A tyrosine on a strand, flanked along the chain by two glutamates, was the landmark of this site on a bacterial cyclic nucleotide-binding domain-containing protein. The binder was a 121-residue nanobody. Nothing here was measured: all structures and outcomes came from computational prediction.

The target: MKLQTSLDSQNLNSEKRPWGSFKEIYKNELINVKVIKVNPKSKLSLQSHKKREEHWIIEQGYARVTLNKEKIYLEKGQQVHIPQGAIHRLENTHHTDQLVVIEIQQGSYFGEDDITRYEDDYNRA

The starting nanobody: QVQLQESGGGLVQAGGSLRLSCAASGTIFSRNSMGWYRQAPGKEREFVAAISRSGYTYYADSVKGRFTISRDNAKNTVYLQMNSLKPEDTAVYYCAVLRAIAITSSRVDYWGQGTQVTVSS

Predicted complex (target, then binder):
């Protein structure tokens, strides 16, 4: 297996979003690792993606996670696996505390055009 | 090794109260969410209540306002106070260590042995 630096060749991205922000901290052809920050009372789109799975580890705060038909409540140190193709959403239901999640994406493709959005408070569907 | 010991079950008249206790052994209690599930004869095991490590509580709709979950980390014990009991609350009640709080039992790491609660009409 050949190691490939992701810092020089893959351009680590950082974006502000209406719900918070994300920052890519490591990326290669097999894995993409992000820090996701979610503002109080904010949520990401309800979405799925066909070419990757994700692992979410709660670093700070409290999360409500939709996974298919299940609601899961997580706090610091807990985690959830998002299987490839699963419908999911990350939500911060707290009024004042920020939510920080380490997201590990694994799969064949990490582009935004693999995302199907079903509900989006910010009209990106 | 995780051991969960439920107590406090029994026979009670409708409208009565019971308090269930679940003592944990080992070192996992204070670091985990805890919950109660129940199973009536011929039915699937269902969520009743859960309490997170930080003290947030979650309840099934059928028990909201009647049941209260609490935890005492010094005693490694979770409690379920059951008030205004109904015959449909009759079930074996199981204490659980939760990987995450969810309605399904898919997030349960360890189960207790169960304690019978019987509510007569």
């Amino acid at each position: 297996m050949k190691l490939q630096t992701s810092l020089d060749s893959q351009n680590l991205n950082s974006e502000k979003r209406p719900w918070g922000s994300f920052k890519e901290i490591y990326k290669n052809e097999l894995i993409n690792v992000k820090v996701i920050k979610v503002n109080p009372k904010s949520k990401l789109s309800l979405q799925s993606h066909k070419k990757r799975e994700e692992h979410w580890i709660i670093e700070q705060g409290y999360a409500r996670v939709t996974l298919n038909k299940e609601k899961i409540y997580l706090e610091k140190g807990q985690q959830v696996h998002i299987p490839q193709g699963a419908i999911h959403r990350l939500e911060n239901t707290h009024h004042t505390d920020q939510l920080v999640v380490i997201e590990i994406q694994q799969g064949s493709y990490f582009g935004e055009d693999d995302i199907t959005r079903y509900e989006d408070d910010y009209n990106r569907a | 090794q995780v051991q969960l010991q439920e107590s406090g079950g029994g026979l009670v008249q409708a409208g009565g109260s019971l308090r269930l206790s679940c003592a944990a052994s080992g070192t996992i209690f204070s670091r985990n969410s805890m919950g109660w599930y129940r199973q009536a004869p011929g039915k699937e095991r269902e969520f009743v209540a859960a309490i997170s490590r930080s003290g947030y509580t979650y309840y099934a709709d059928s028990v909201k306002g009647r049941f209260t979950i609490s935890r005492d980390n010094a005693k490694n014990t979770v409690y379920l106070q059951m008030n205004s009991l109904k015959p449909e609350d009759t079930a074996v009640y199981y204490c659980a260590v939760l990987r995450a709080i969810a309605i399904t039992s898919s997030r349960v790491d360890y189960w207790g042995q169960g304690t019978q609660v019987t509510v007569s009409s």

Residues are numbered sequentially along each chain, without an antibody scheme. The tyrosine was target Y73, and the glutamates were E70 and E75. In the binder's CDR2 loop, S52, R53 and S54 bonded to target E75, while Y56 and Y58 lay against aromatic rings. In CDR3, I101 paired its backbone with target Y73, and T104, S106 and R107 gathered around target E70. Each step made swaps in the template, the best design so far.

## Step 1: S52R and Y56V

Against the target, S52R with Y56V made for a far worse predicted binder. S52 had hydrogen-bonded to target E75, and Y56 had rested against target Y62 and H94. The variant could not be placed reliably, so no new contacts could explain the drop.

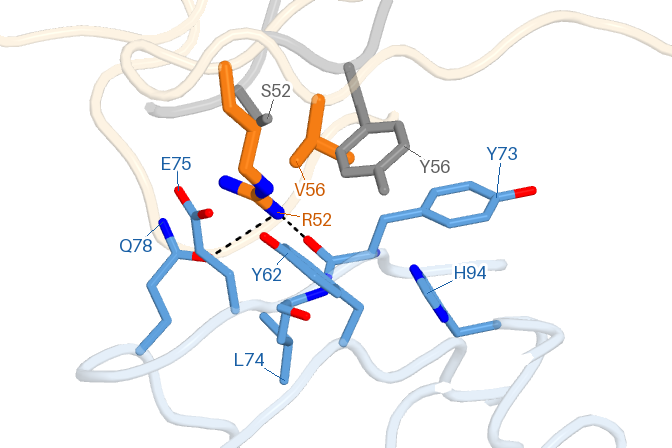
S52R and Y56V near target Y62, E75 and H94, with old side chains in gray, new ones in orange and target residues in blue. Dashes in these pictures mark polar contacts in a single prediction; the text goes by what most predictions agree on, which may be fewer bonds.

## Step 2: A100V and A102S

The A100V and A102S swaps boosted predicted affinity, and this variant became the template. A100 had only grazed the target, whereas the larger valine settled against its hydrophobic I72 and L74. A102 had leaned on target E70 and I72; serine hydrogen-bonded to E70 and the backbone of K71. Either swap may have helped, despite lost hydrogen bonds from Y56 to target H94 and from T104 and S106 to target E70.

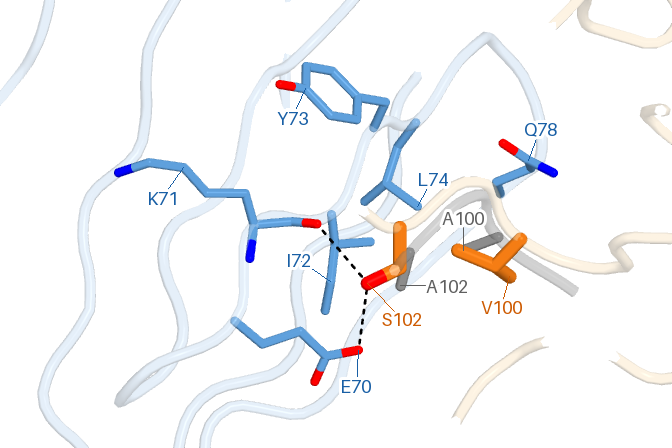
A100V and A102S beside target E70, K71, I72 and L74.

## Step 3: R53N, I101D, T104I and S106R

The R53N, I101D, T104I and S106R variant was expected to bind far less strongly, and it found no convincing position. In the template, R53, T104 and S106 only brushed the target, but I101 lay against target Y73. Putting a charge at that hydrophobic contact was a plausible cause, though not an isolated one.

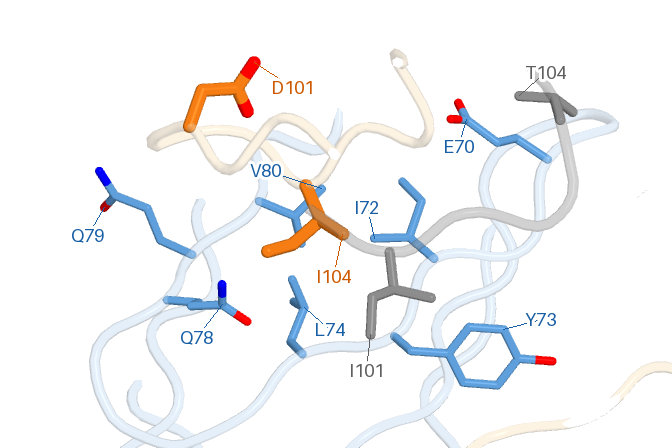
I101D and T104I, laid onto the earlier design's pose, near target E70 and Y73.

## Step 4: I101P and I103V

Carrying I101P and I103V, the binder fell far short of the template in modelled binding. The two isoleucines had made backbone hydrogen bonds with target Y73 and K71, as neighbouring strands do. Proline lacks a backbone NH and restricts the chain's shape, which may explain why no dependable complex emerged.

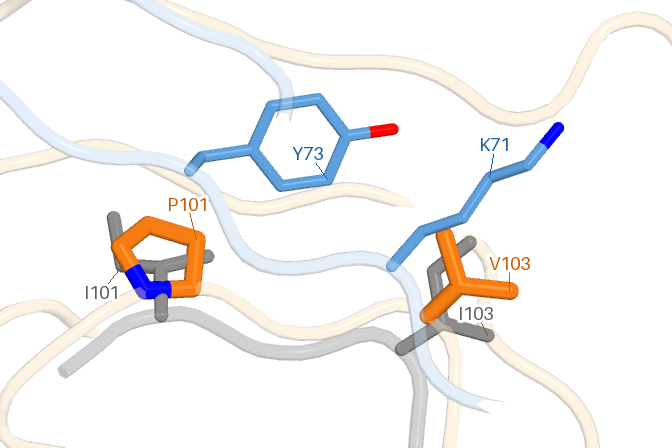
I101P and I103V opposite target Y73 and K71.

## Step 5: S52D and Y56F

Predicted affinity with S52D and Y56F was compromised. Phenylalanine retained the ring that had touched target Y62 and H94, but aspartate put a negative charge where serine had bonded to target E75. Repulsion was a reasonable guess, although the variant's placement was too uncertain to show it.

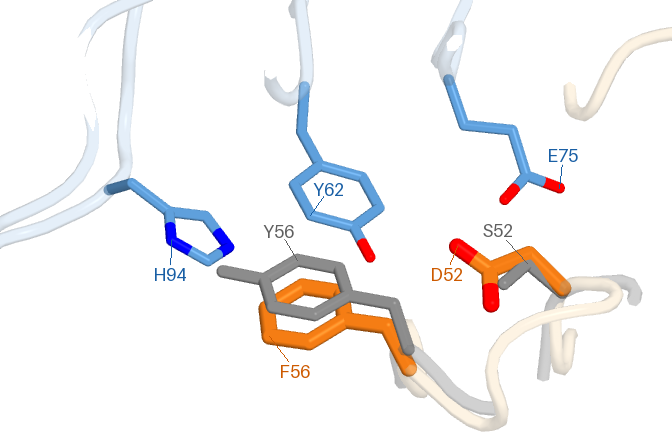
S52D and Y56F with target Y62, E75 and H94.

## Step 6: Y58W and S102R

Y58W with S102R made for an essentially unchanged binder in the prediction, so the template stayed. Tryptophan kept the contact of Y58 with target Y73 and spread onto Y62, A63, R64 and T93. R102 replaced serine's hydrogen bonds with a salt bridge to target E70, while binder R107 lost its own. One arginine seemed simply to take over from the other, and the wider footprint brought no net gain.

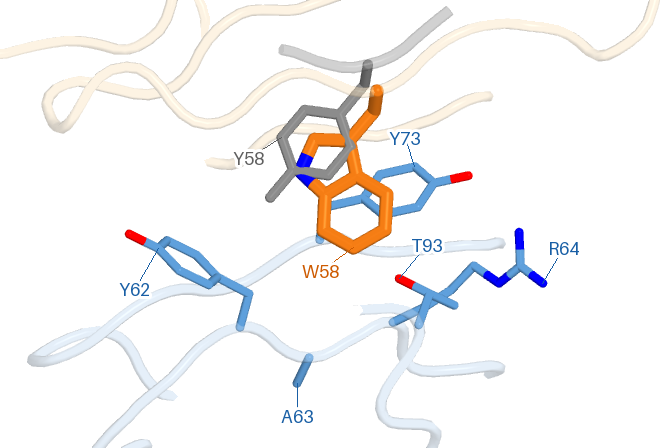
Y58W among target Y62, A63, R64, Y73 and T93.

## Step 7: R53N and I103V

The R53N and I103V swaps left predicted affinity about the same and were not kept. Position 53 hardly reached the target before or after, and V103 preserved both the backbone bond and the packing with target K71. That tolerance pointed to proline as the likelier problem in step 4.

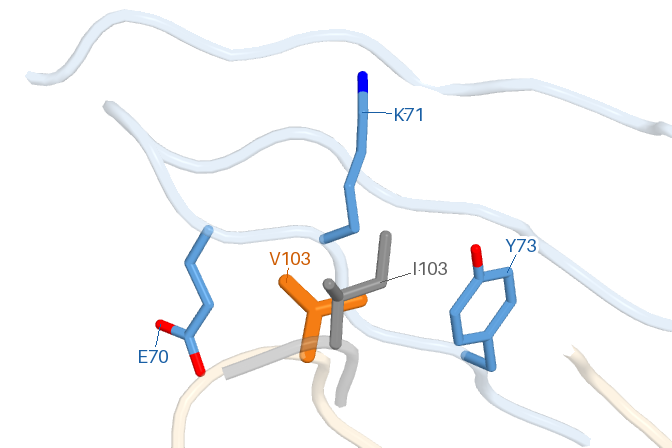
I103V next to target E70, K71 and Y73.

## Step 8: V100S, I101F, S102A and T104D

The V100S, I101F, S102A and T104D variant was predicted to bind far more weakly, with no trustworthy pose. It gave up the valine on target I72 and L74, enlarged the side chain on Y73, and both removed a hydroxyl and added an acid near E70. Any of these could have contributed.

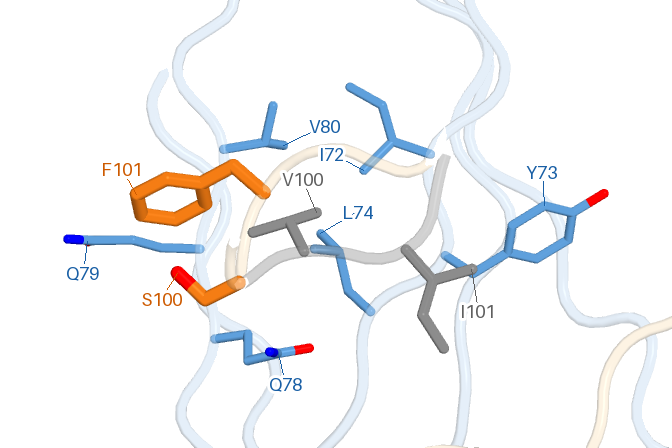
V100S and I101F, overlaid on the earlier design's pose, near target I72, Y73 and L74.

## Step 9: S54Y, S102G, I103S and R107G

With S54Y, S102G, I103S and R107G, the binder greatly underperformed the template in computed binding and had no clear placement. The old residues had held target E75, E70 and K71, including through the salt bridge from R107. Two new glycines may also have made CDR3 too flexible.

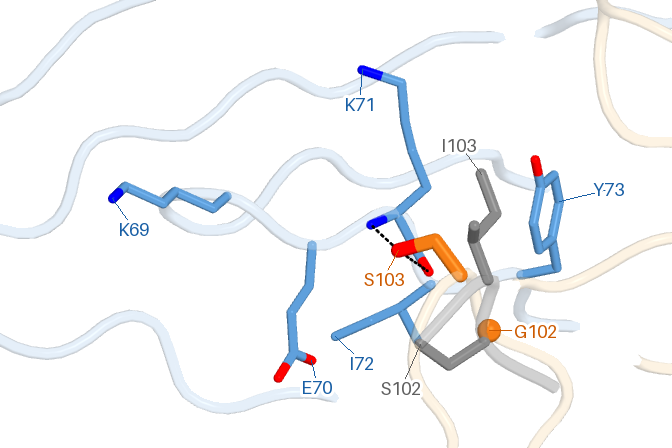
S102G and I103S along target K69 through Y73.

## Step 10: Y56R and Y58R

Predicted affinity with Y56R and Y58R was severely compromised. Y56 had lain against target Y62 and H94, and Y58 against target Y73. Exchanging both rings for flexible, charged chains may have removed too much packing, but there was no reliable complex to inspect.

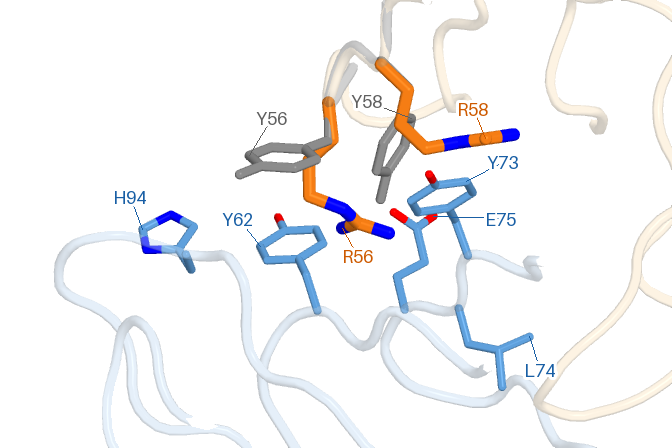
Y56R and Y58R, placed on the earlier design's pose, near target Y62, Y73 and H94.

## Step 11: Y56V and I103T

Y56V with I103T made for a far better predicted binder, which became the template. V56 touched target Y62 but no longer H94. T103 kept isoleucine's backbone pairing and packing with target K71 and added a hydrogen bond to that residue's backbone. Binder S102 lost its own bond there and nestled against target E70.

Threonine offers a branched shape plus a hydroxyl, which seemed to suit an exposed strand, though neither swap was tested alone. Since Y56V had also appeared in step 1, S52R now looked the likelier cause of that drop.

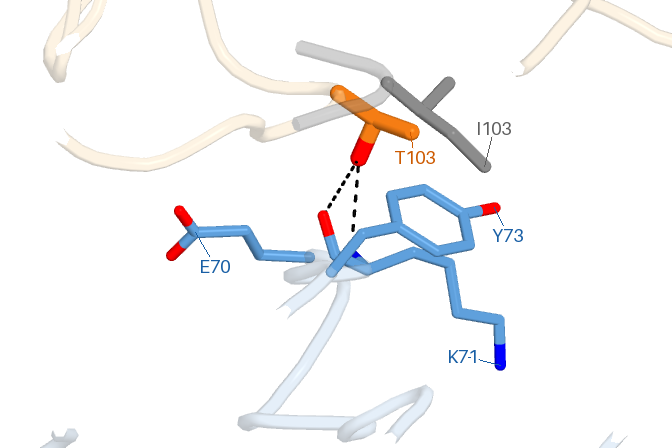
I103T beside target E70, K71 and Y73.

## Step 12: I28T, V56R, I101V and T104S

Together, I28T, V56R, I101V and T104S raised predicted affinity and were carried forward. Position 28, in CDR1, made no lasting contact either way, and the other three kept their target partners: Y62, Y73 and E70, respectively. Elsewhere, binder R53 gained packing with target Q78, and V100 with target I72 and Q78, while S102 lost its packing with E70. The loops may have seated better, but the contacts singled out no swap.

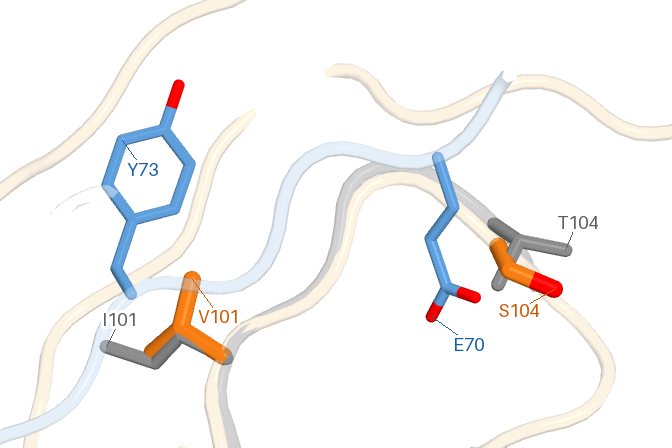
I101V and T104S with target Y73 and E70.

## Step 13: R56H and S102D

The R56H and S102D variant was expected to bind far less strongly. Histidine rested on target Y62, as arginine had. D102 touched target I72 but replaced serine's hydrogen bond to E70 with a negative charge close to that glutamate, making repulsion the likeliest explanation.

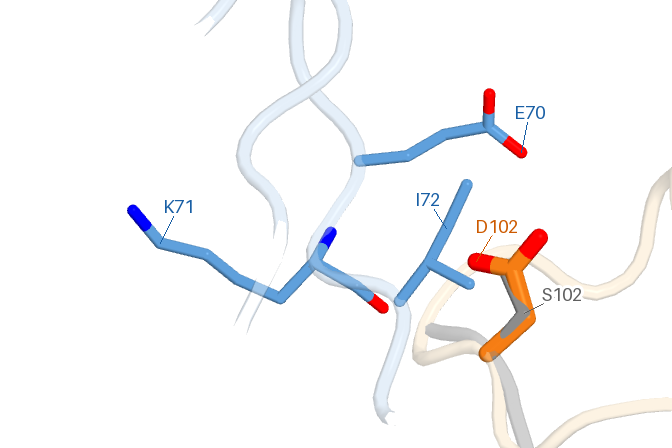
S102D near target E70, K71 and I72.

## Step 14: R56Y and V101M

Carrying R56Y and V101M, the binder trailed far behind the template in modelled binding. Y56 kept target Y62 and regained H94, M101 retained valine's contacts with target Y73, and binder R53 even gained a salt bridge to target E75. The contacts did not explain this loss.

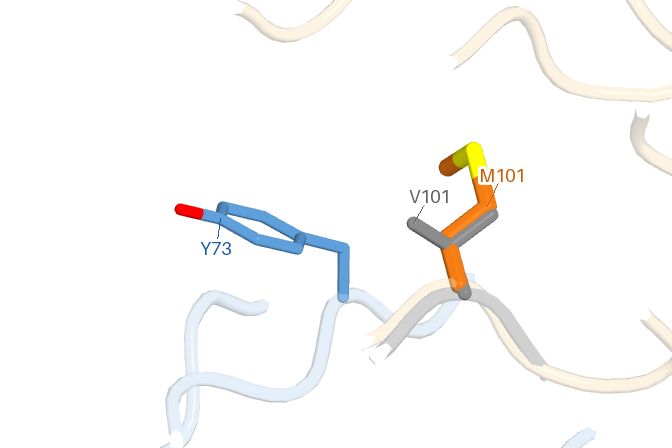
V101M against target Y73.

## Step 15: V101G and T103D

Predicted affinity with V101G and T103D was sharply reduced, and the pose became uncertain. Glycine removed the side chain that had covered target Y73. Aspartate replaced the threonine bonded to target K71 and brought an acid toward E70. Either could have unsettled the backbone pairing.

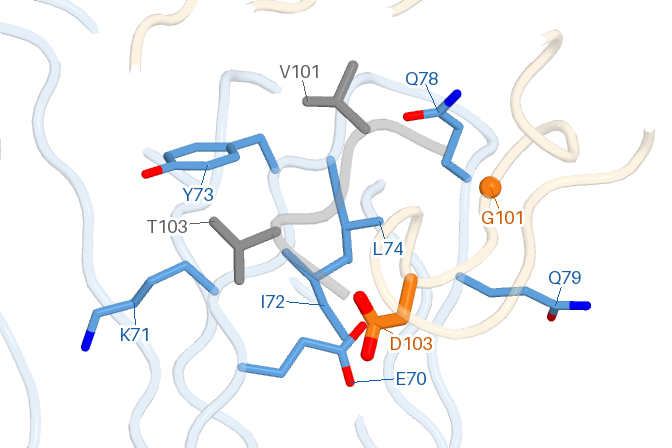
V101G and T103D, laid onto the earlier design's pose, near target E70, K71 and Y73.

## What the target wanted

The best design came from step 12. It carried I28T, Y56R, A100V, I101V, A102S, I103T and T104S, and was predicted to be a far better binder than the start, with a confidently modelled interface.

Its sequence: QVQLQESGGGLVQAGGSLRLSCAASGTTFSRNSMGWYRQAPGKEREFVAAISRSGRTYYADSVKGRFTISRDNAKNTVYLQMNSLKPEDTAVYYCAVLRVVSTSSSRVDYWGQGTQVTVSS

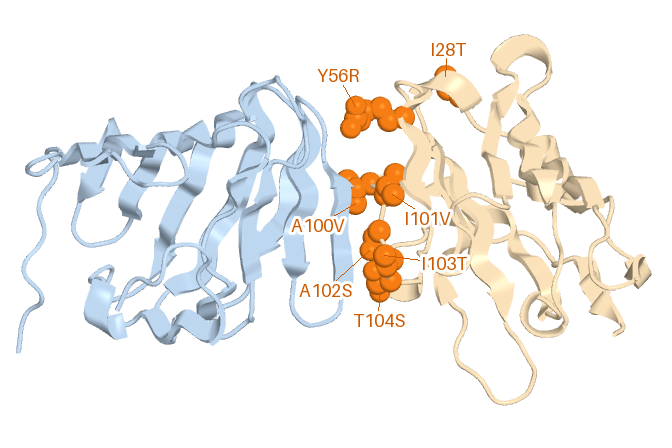
The whole final complex, with the target in pale blue, the binder in pale orange and side chains that differ from the start as orange spheres.

The predictions favored a CDR3 running alongside the target's strand, with binder positions 101 and 103 pairing backbones with target Y73 and K71. Compact side chains suited this stretch: valine at 100 against target I72, L74 and Q78, valine at 101 on Y73, serine at 102 bonding to E70, and threonine at 103 bonding to the K71 backbone. Binder R107 supplied a salt bridge to target E70.

In CDR2, they favored serines at 52 and 54 for target E75 and an aromatic ring at 58 for target Y73. Binder position 56 could meet target Y62 with valine or arginine.

The changes to avoid, all tested in combination with others, were acids at binder positions facing target E70 or E75, arginine at 52 or 58, and proline, glycine, aspartate or longer side chains at 101. Extra contacts alone did not ensure better predicted binding.